Designing a minibinder against the flagellar protein FliS

Target, FliS from Eubacteriales: MGINKQDYVAKIASASPLKLVIINFEIIFDYLEESKKAINNEKEFDFYILKARQFLSELRCSLDMQYEISSYLLTMYNYVDRQLAKFLFSKKLEDLEEGKKILKTIMSGFEGIENQEKDKSSIMENTDTIYAGLTYGKDGRLQEFVDIKNNKGFKA

Starting binder: MSVKEELKKFFEEVKEFKKKNTDPEEFDRYVAKKFSELSDPVIKIIAELLKGGKGGIKKIFLTLLLF

The site is largely helical. The starting binder's first two helices lie against target residues from Glu68 to Ile106, its third reaches Gly109 to Ile113, and its fourth meets residues including Ile12 and Phe55. All structures and binding effects here are model predictions, not experimental findings. Each round mutates the binder and is compared with the best design so far.

Problem 1. Binder Val14 rests on target Tyr72, and Ala47 on target Gly109 and Phe110. What follows from V14I with A47R?

Solution. A large predicted loss, with no reliable placement of the binder. Arginine may be too long for alanine's space, but neither mutation is tested alone.

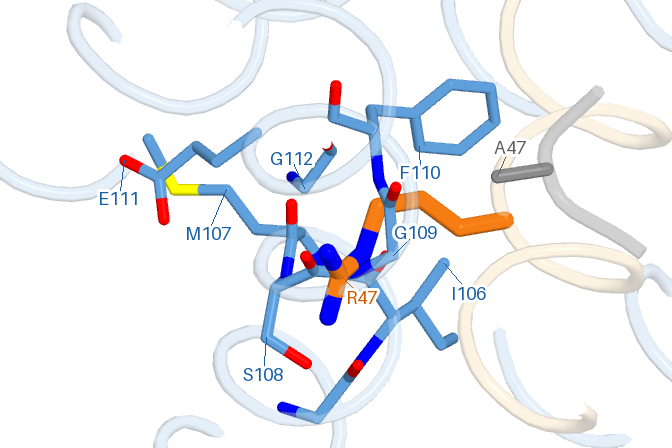
A47R overlaid on the earlier pose near target Gly109 and Phe110, with the old side chain gray, the new orange and target residues blue. Here and below, any dashes link polar atoms that lie close in one sampled model; only those that persist from model to model count as bonds in the text.

Problem 2. Binder Val14 contacts target Tyr72, and Ile45 target Ile130. How do V14R and I45L fare?

Solution. The pair ranks far lower, and its position is uncertain. A charged arginine may suit this nonpolar contact poorly, though Leu45 could share the blame.

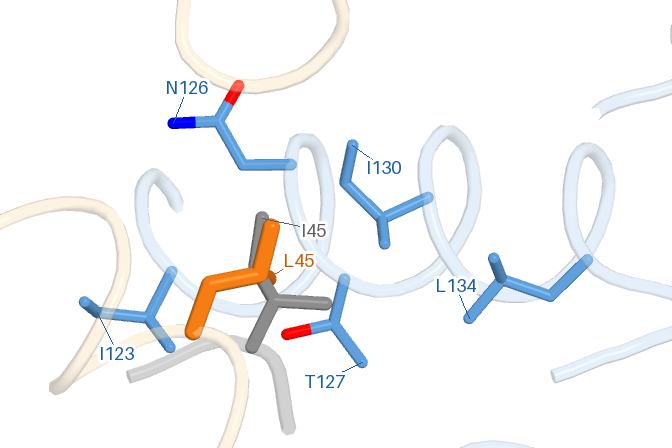
I45L near target Ile130 and Leu134.

Problem 3. Binder Ile45 leans on target Ile130, and Leu50 on target Leu73. What do I45A and L50N do?

Solution. They are predicted to stabilize the complex, and both are kept. Ala45 has no lasting contact. Asn50 touches target Leu73 and Phe110 and hydrogen-bonds to Ser70 and the Asp64 backbone. Satisfying these polar groups may help, although the mutations' contributions cannot be separated.

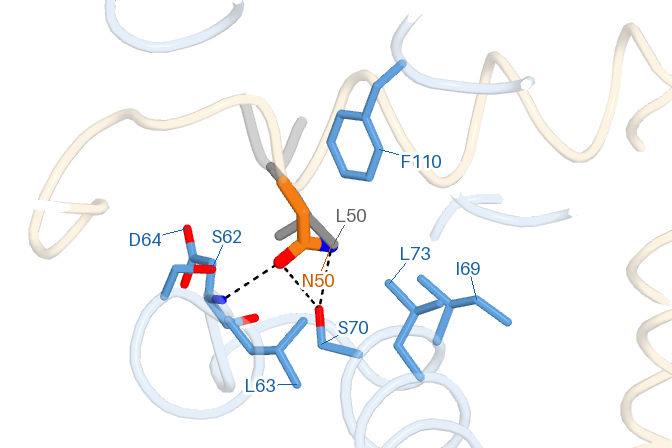
L50N among target Asp64, Ser70, Leu73 and Phe110.

Problem 4. Binder Phe35 sits against target Leu73, Met76, Thr105 and Ile106. What is the effect of F35N?

Solution. It is predicted to destabilize the complex severely, leaving no dependable pose. A small polar amide probably cannot replace a ring in this mostly hydrophobic patch.

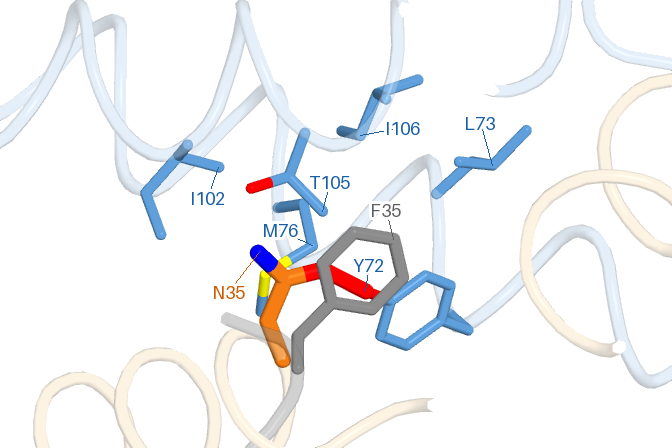
F35N near target Leu73, Met76 and Ile106.

Problem 5. Binder Lys4 has no regular target partner, while Val14 meets target Tyr72. How do K4F and V14Y compare?

Solution. They come out far behind in the prediction, without a settled binding arrangement. Every losing pair so far enlarges Val14, suggesting limited room there without proving it.

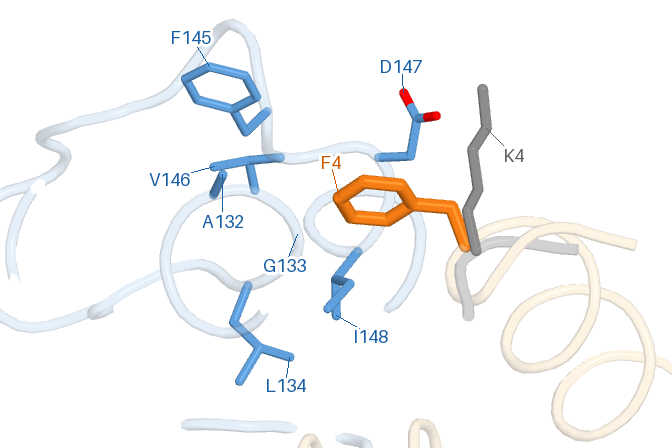
K4F near target Gly133 and Leu134.

Problem 6. Binder Lys4 makes no lasting contact with FliS. What happens with K4W?

Solution. The ranking is essentially unchanged, and Lys4 stays. Trp4 reaches target Gly133, apparently to little effect. This tolerance of a large ring points toward V14Y as the likelier trouble in round 5.

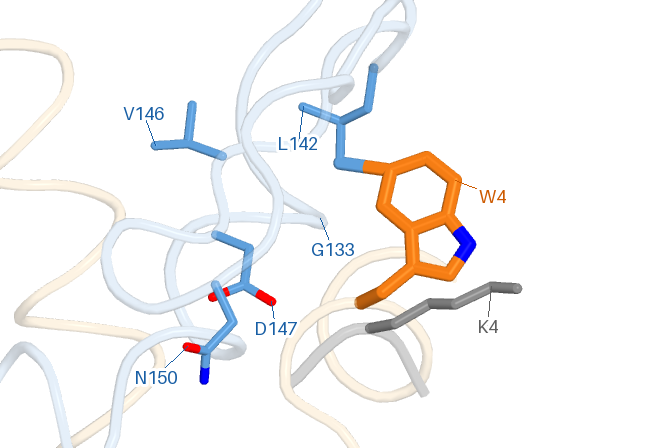
K4W beside target Gly133.

Problem 7. Binder Ile60, in the fourth helix, has no steady target partner. Where does I60S rank?

Solution. It ranks higher and is carried forward. Ser60 has no partner either, so contacts do not explain the gain. Removing an unused hydrophobic side chain may favor the binder's own fold.

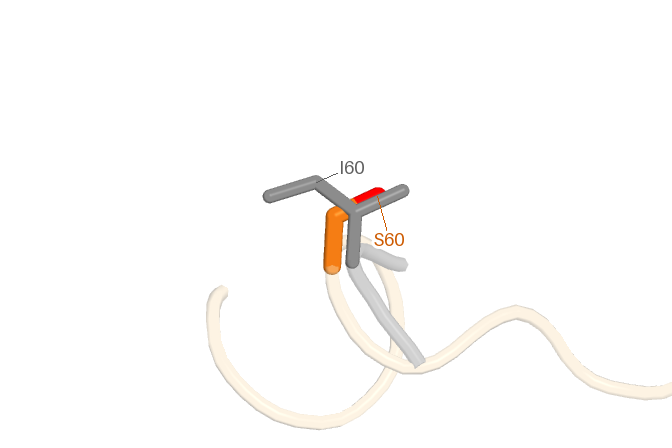
I60S, with no target residue close enough to draw.

Problem 8. Binder Glu25 forms a salt bridge with target Lys86, and loop residue Gly53 grazes target Pro17. What comes of E25H with G53L?

Solution. The prediction hardly moves, and neither is kept. Neither new residue holds a target contact. The salt bridge seems dispensable, unless the mutations offset each other.

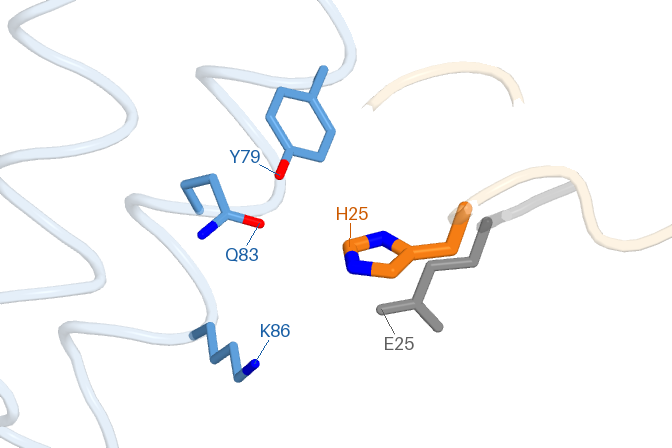
E25H near target Tyr79 and Lys86.

Problem 9. Binder Leu49 lies against target Tyr67, and terminal Phe67 against target Lys5 and Val9. What do L49Y and F67M bring?

Solution. A predicted loss. Tyr49 adds target Ile69 to its contacts, but Met67 only brushes Lys5 and Val9, and binder Lys15 loses its salt bridge to target Glu68. Looser terminal packing is one possible cause.

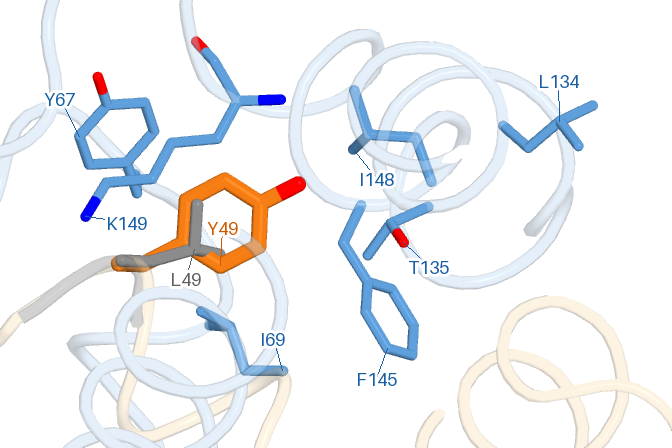
L49Y near target Tyr67 and Ile69.

Problem 10. Binder Glu48 touches target Ile113 and Tyr131. How does E48F fare?

Solution. It ranks about level and is not adopted. Phe48 retains only the Ile113 contact, so the ring seems to offer no advantage over glutamate.

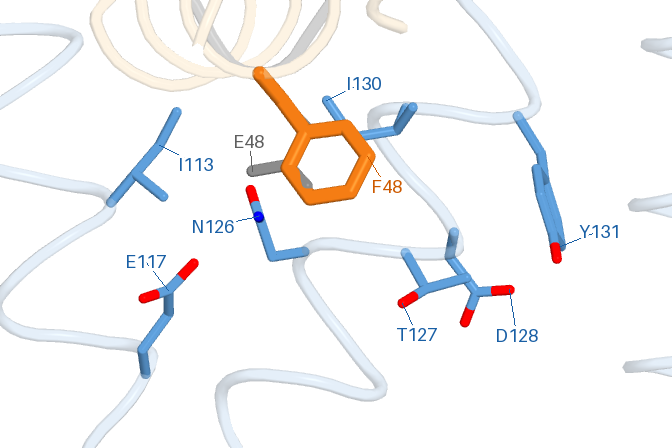
E48F near target Ile113 and Tyr131.

Problem 11. Binder Arg29 lies close to target Lys86, another positive charge. What does R29Y do?

Solution. It comes out behind in the prediction. Tyr29 removes the like-charge pairing and settles against target Tyr79, so local contacts do not explain the loss. Farther away, binder Lys15 again loses its bridge to target Glu68, which may contribute.

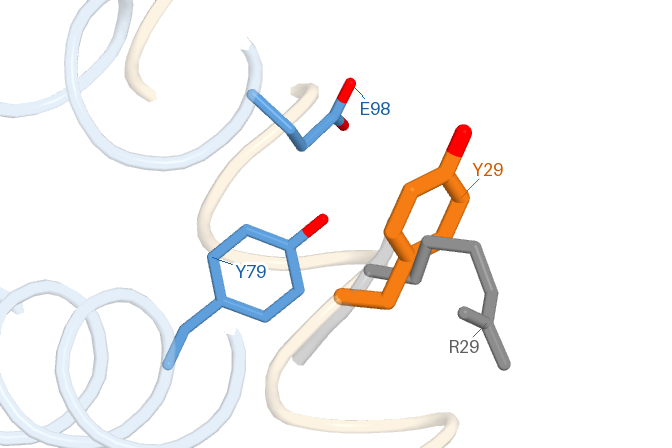
R29Y near target Tyr79 and Glu98.

Problem 12. Binder Phe67 covers target Lys5 and Val9. What is the result of F67N?

Solution. The design ranks lower. Asn67 leaves both partners and only skims target Lys51, while neighboring contacts rearrange. Together with round 9, this suggests that the broad ring fits better than a flexible or polar side chain.

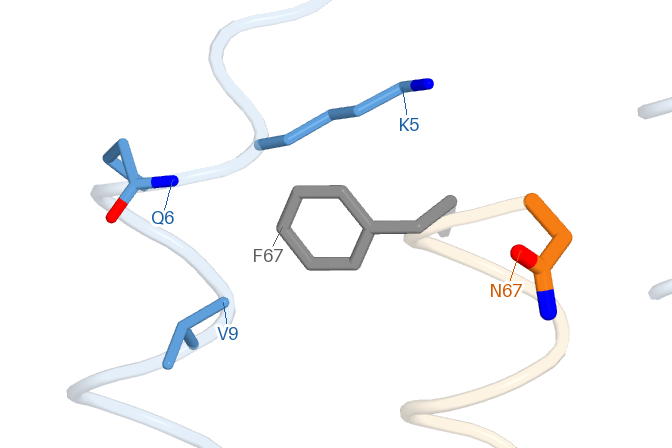
F67N near target Lys5 and Val9.

Problem 13. Binder Val31 contacts target Tyr72, Thr75 and Met76, and Ala32 contacts target Met76 and Tyr79. What follows from V31Y with A32W?

Solution. The predicted loss is large, and the binder cannot be placed with confidence. Bulky rings probably crowd these closely packed helices, though either might be responsible.

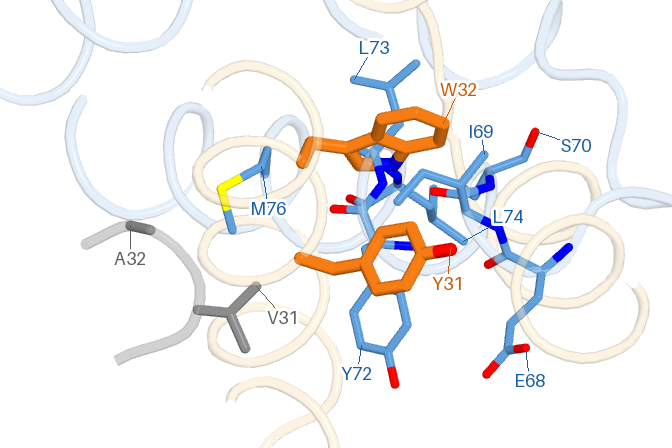
V31Y and A32W overlaid on the earlier pose near target Tyr72 and Met76.

Problem 14. Binder Asn50 touches target Leu63 and Leu73 and hydrogen-bonds to Ser70 and the Asp64 backbone. How does N50Y compare?

Solution. It ranks far lower. Tyr50 packs among target Leu63, Leu73 and Phe110 and hydrogen-bonds to Ser62, but the bonds to Asp64 and Ser70 disappear. The pocket seems to prefer a compact polar group, consistent with round 3.

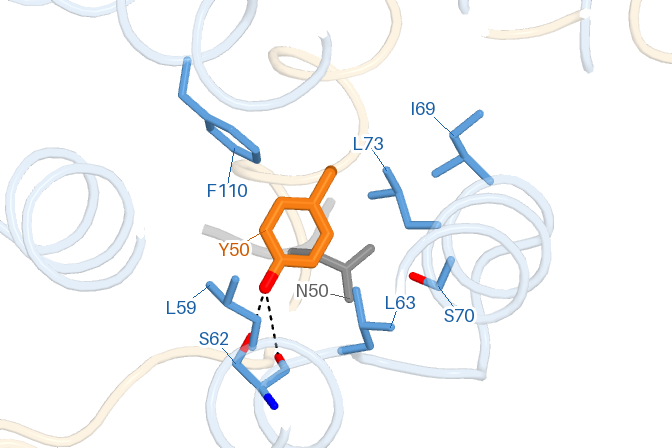
N50Y among target Ser62, Leu63, Ser70 and Leu73.

Problem 15. Binder Ile43 rests on target Thr105. What is the effect of I43R?

Solution. A large predicted gain makes this the best design so far. Arg43 keeps the Thr105 contact and adds a hydrogen bond to target Ser108, while binder Glu25 and Arg29 gain contact with target Tyr79. Arginine probably suits the spot because its long stem packs while its tip reaches a hydroxyl group.

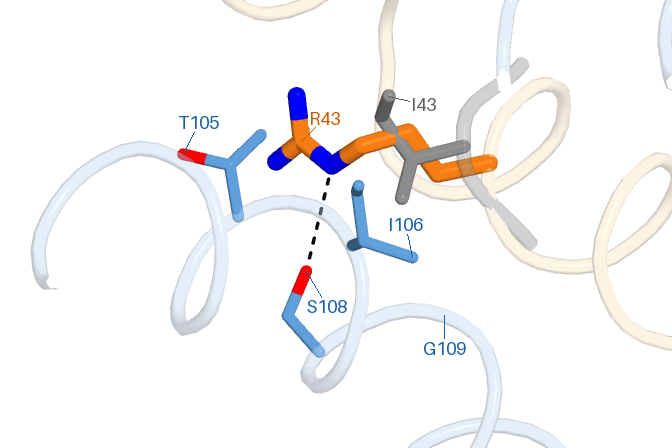
I43R near target Thr105 and Ser108.

Problem 16. Binder Leu64 has no persistent target contact. What happens with L64V?

Solution. The prediction stays much the same, so Leu64 remains. Val64 also lacks a partner, which likely explains the indifference.

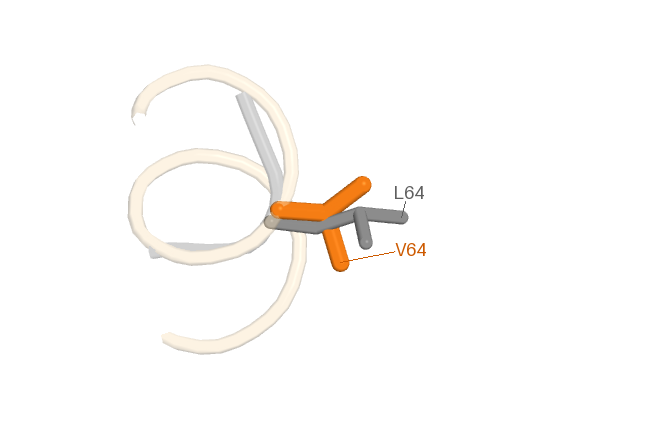
L64V, with no target residue within drawing range.

Problem 17. Binder Phe27 grazes target Tyr72, while Asp28 touches target Thr75 and Tyr79 and forms a salt bridge with Arg82. Where do F27Y and D28A rank?

Solution. They rank about level and are not kept. Tyr27 meets target Thr75, and Ala28 retains only Tyr79. Either the salt bridge matters little or the new packing compensates.

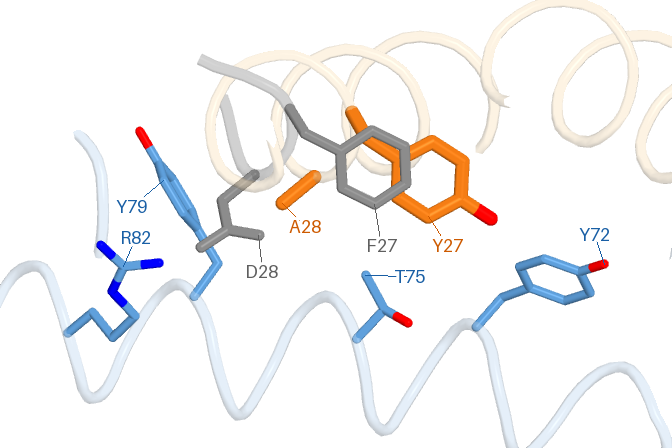
F27Y and D28A near target Tyr72, Thr75, Tyr79 and Arg82.

The best design overall comes from round 15 and carries I43R, I45A, L50N and I60S. It ranks far above the start, with a confidently predicted interface.

Final binder: MSVKEELKKFFEEVKEFKKKNTDPEEFDRYVAKKFSELSDPVRKAIAELNKGGKGGIKKSFLTLLLF

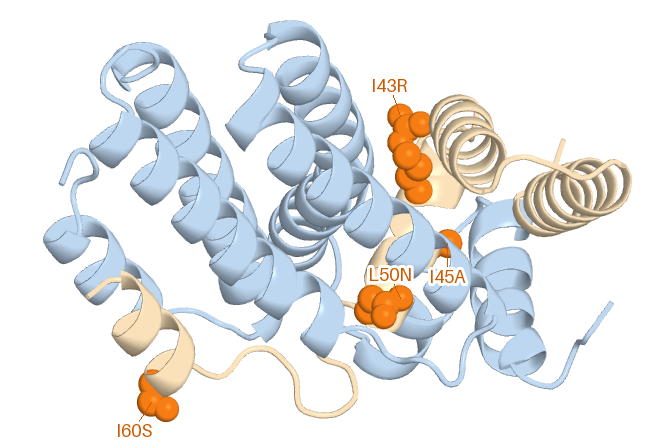
The final complex, with the target pale blue, the binder pale orange and side chains that differ from the start as orange spheres.

Against FliS, the predictions favor hydrophobic packing combined with well-placed hydrogen bonds. Binder Phe35 supplies a ring for the patch around target Leu73, Met76 and Ile106, and Phe67 supplies one for target Lys5 and Val9. Position 50 favors a compact polar side chain facing target Asp64 and Ser70. Position 43 favors a long one that spans target Thr105 and Ser108. Binder Phe10, Phe11, Leu62, Leu65 and Leu66 also pack at the interface, but go untested.

The predictions argue against asparagine at binder positions 35 and 67 and tyrosine at 29 and 50. They also discourage enlarging Val14, Val31, Ala32 or Ala47, though that evidence comes only from paired mutations. Position 60, off the interface, does better with serine than isoleucine. Positions 4, 48 and 64 tolerate the replacements tried, and the salt bridges to target Arg82 and Lys86 appear less important than the central fit.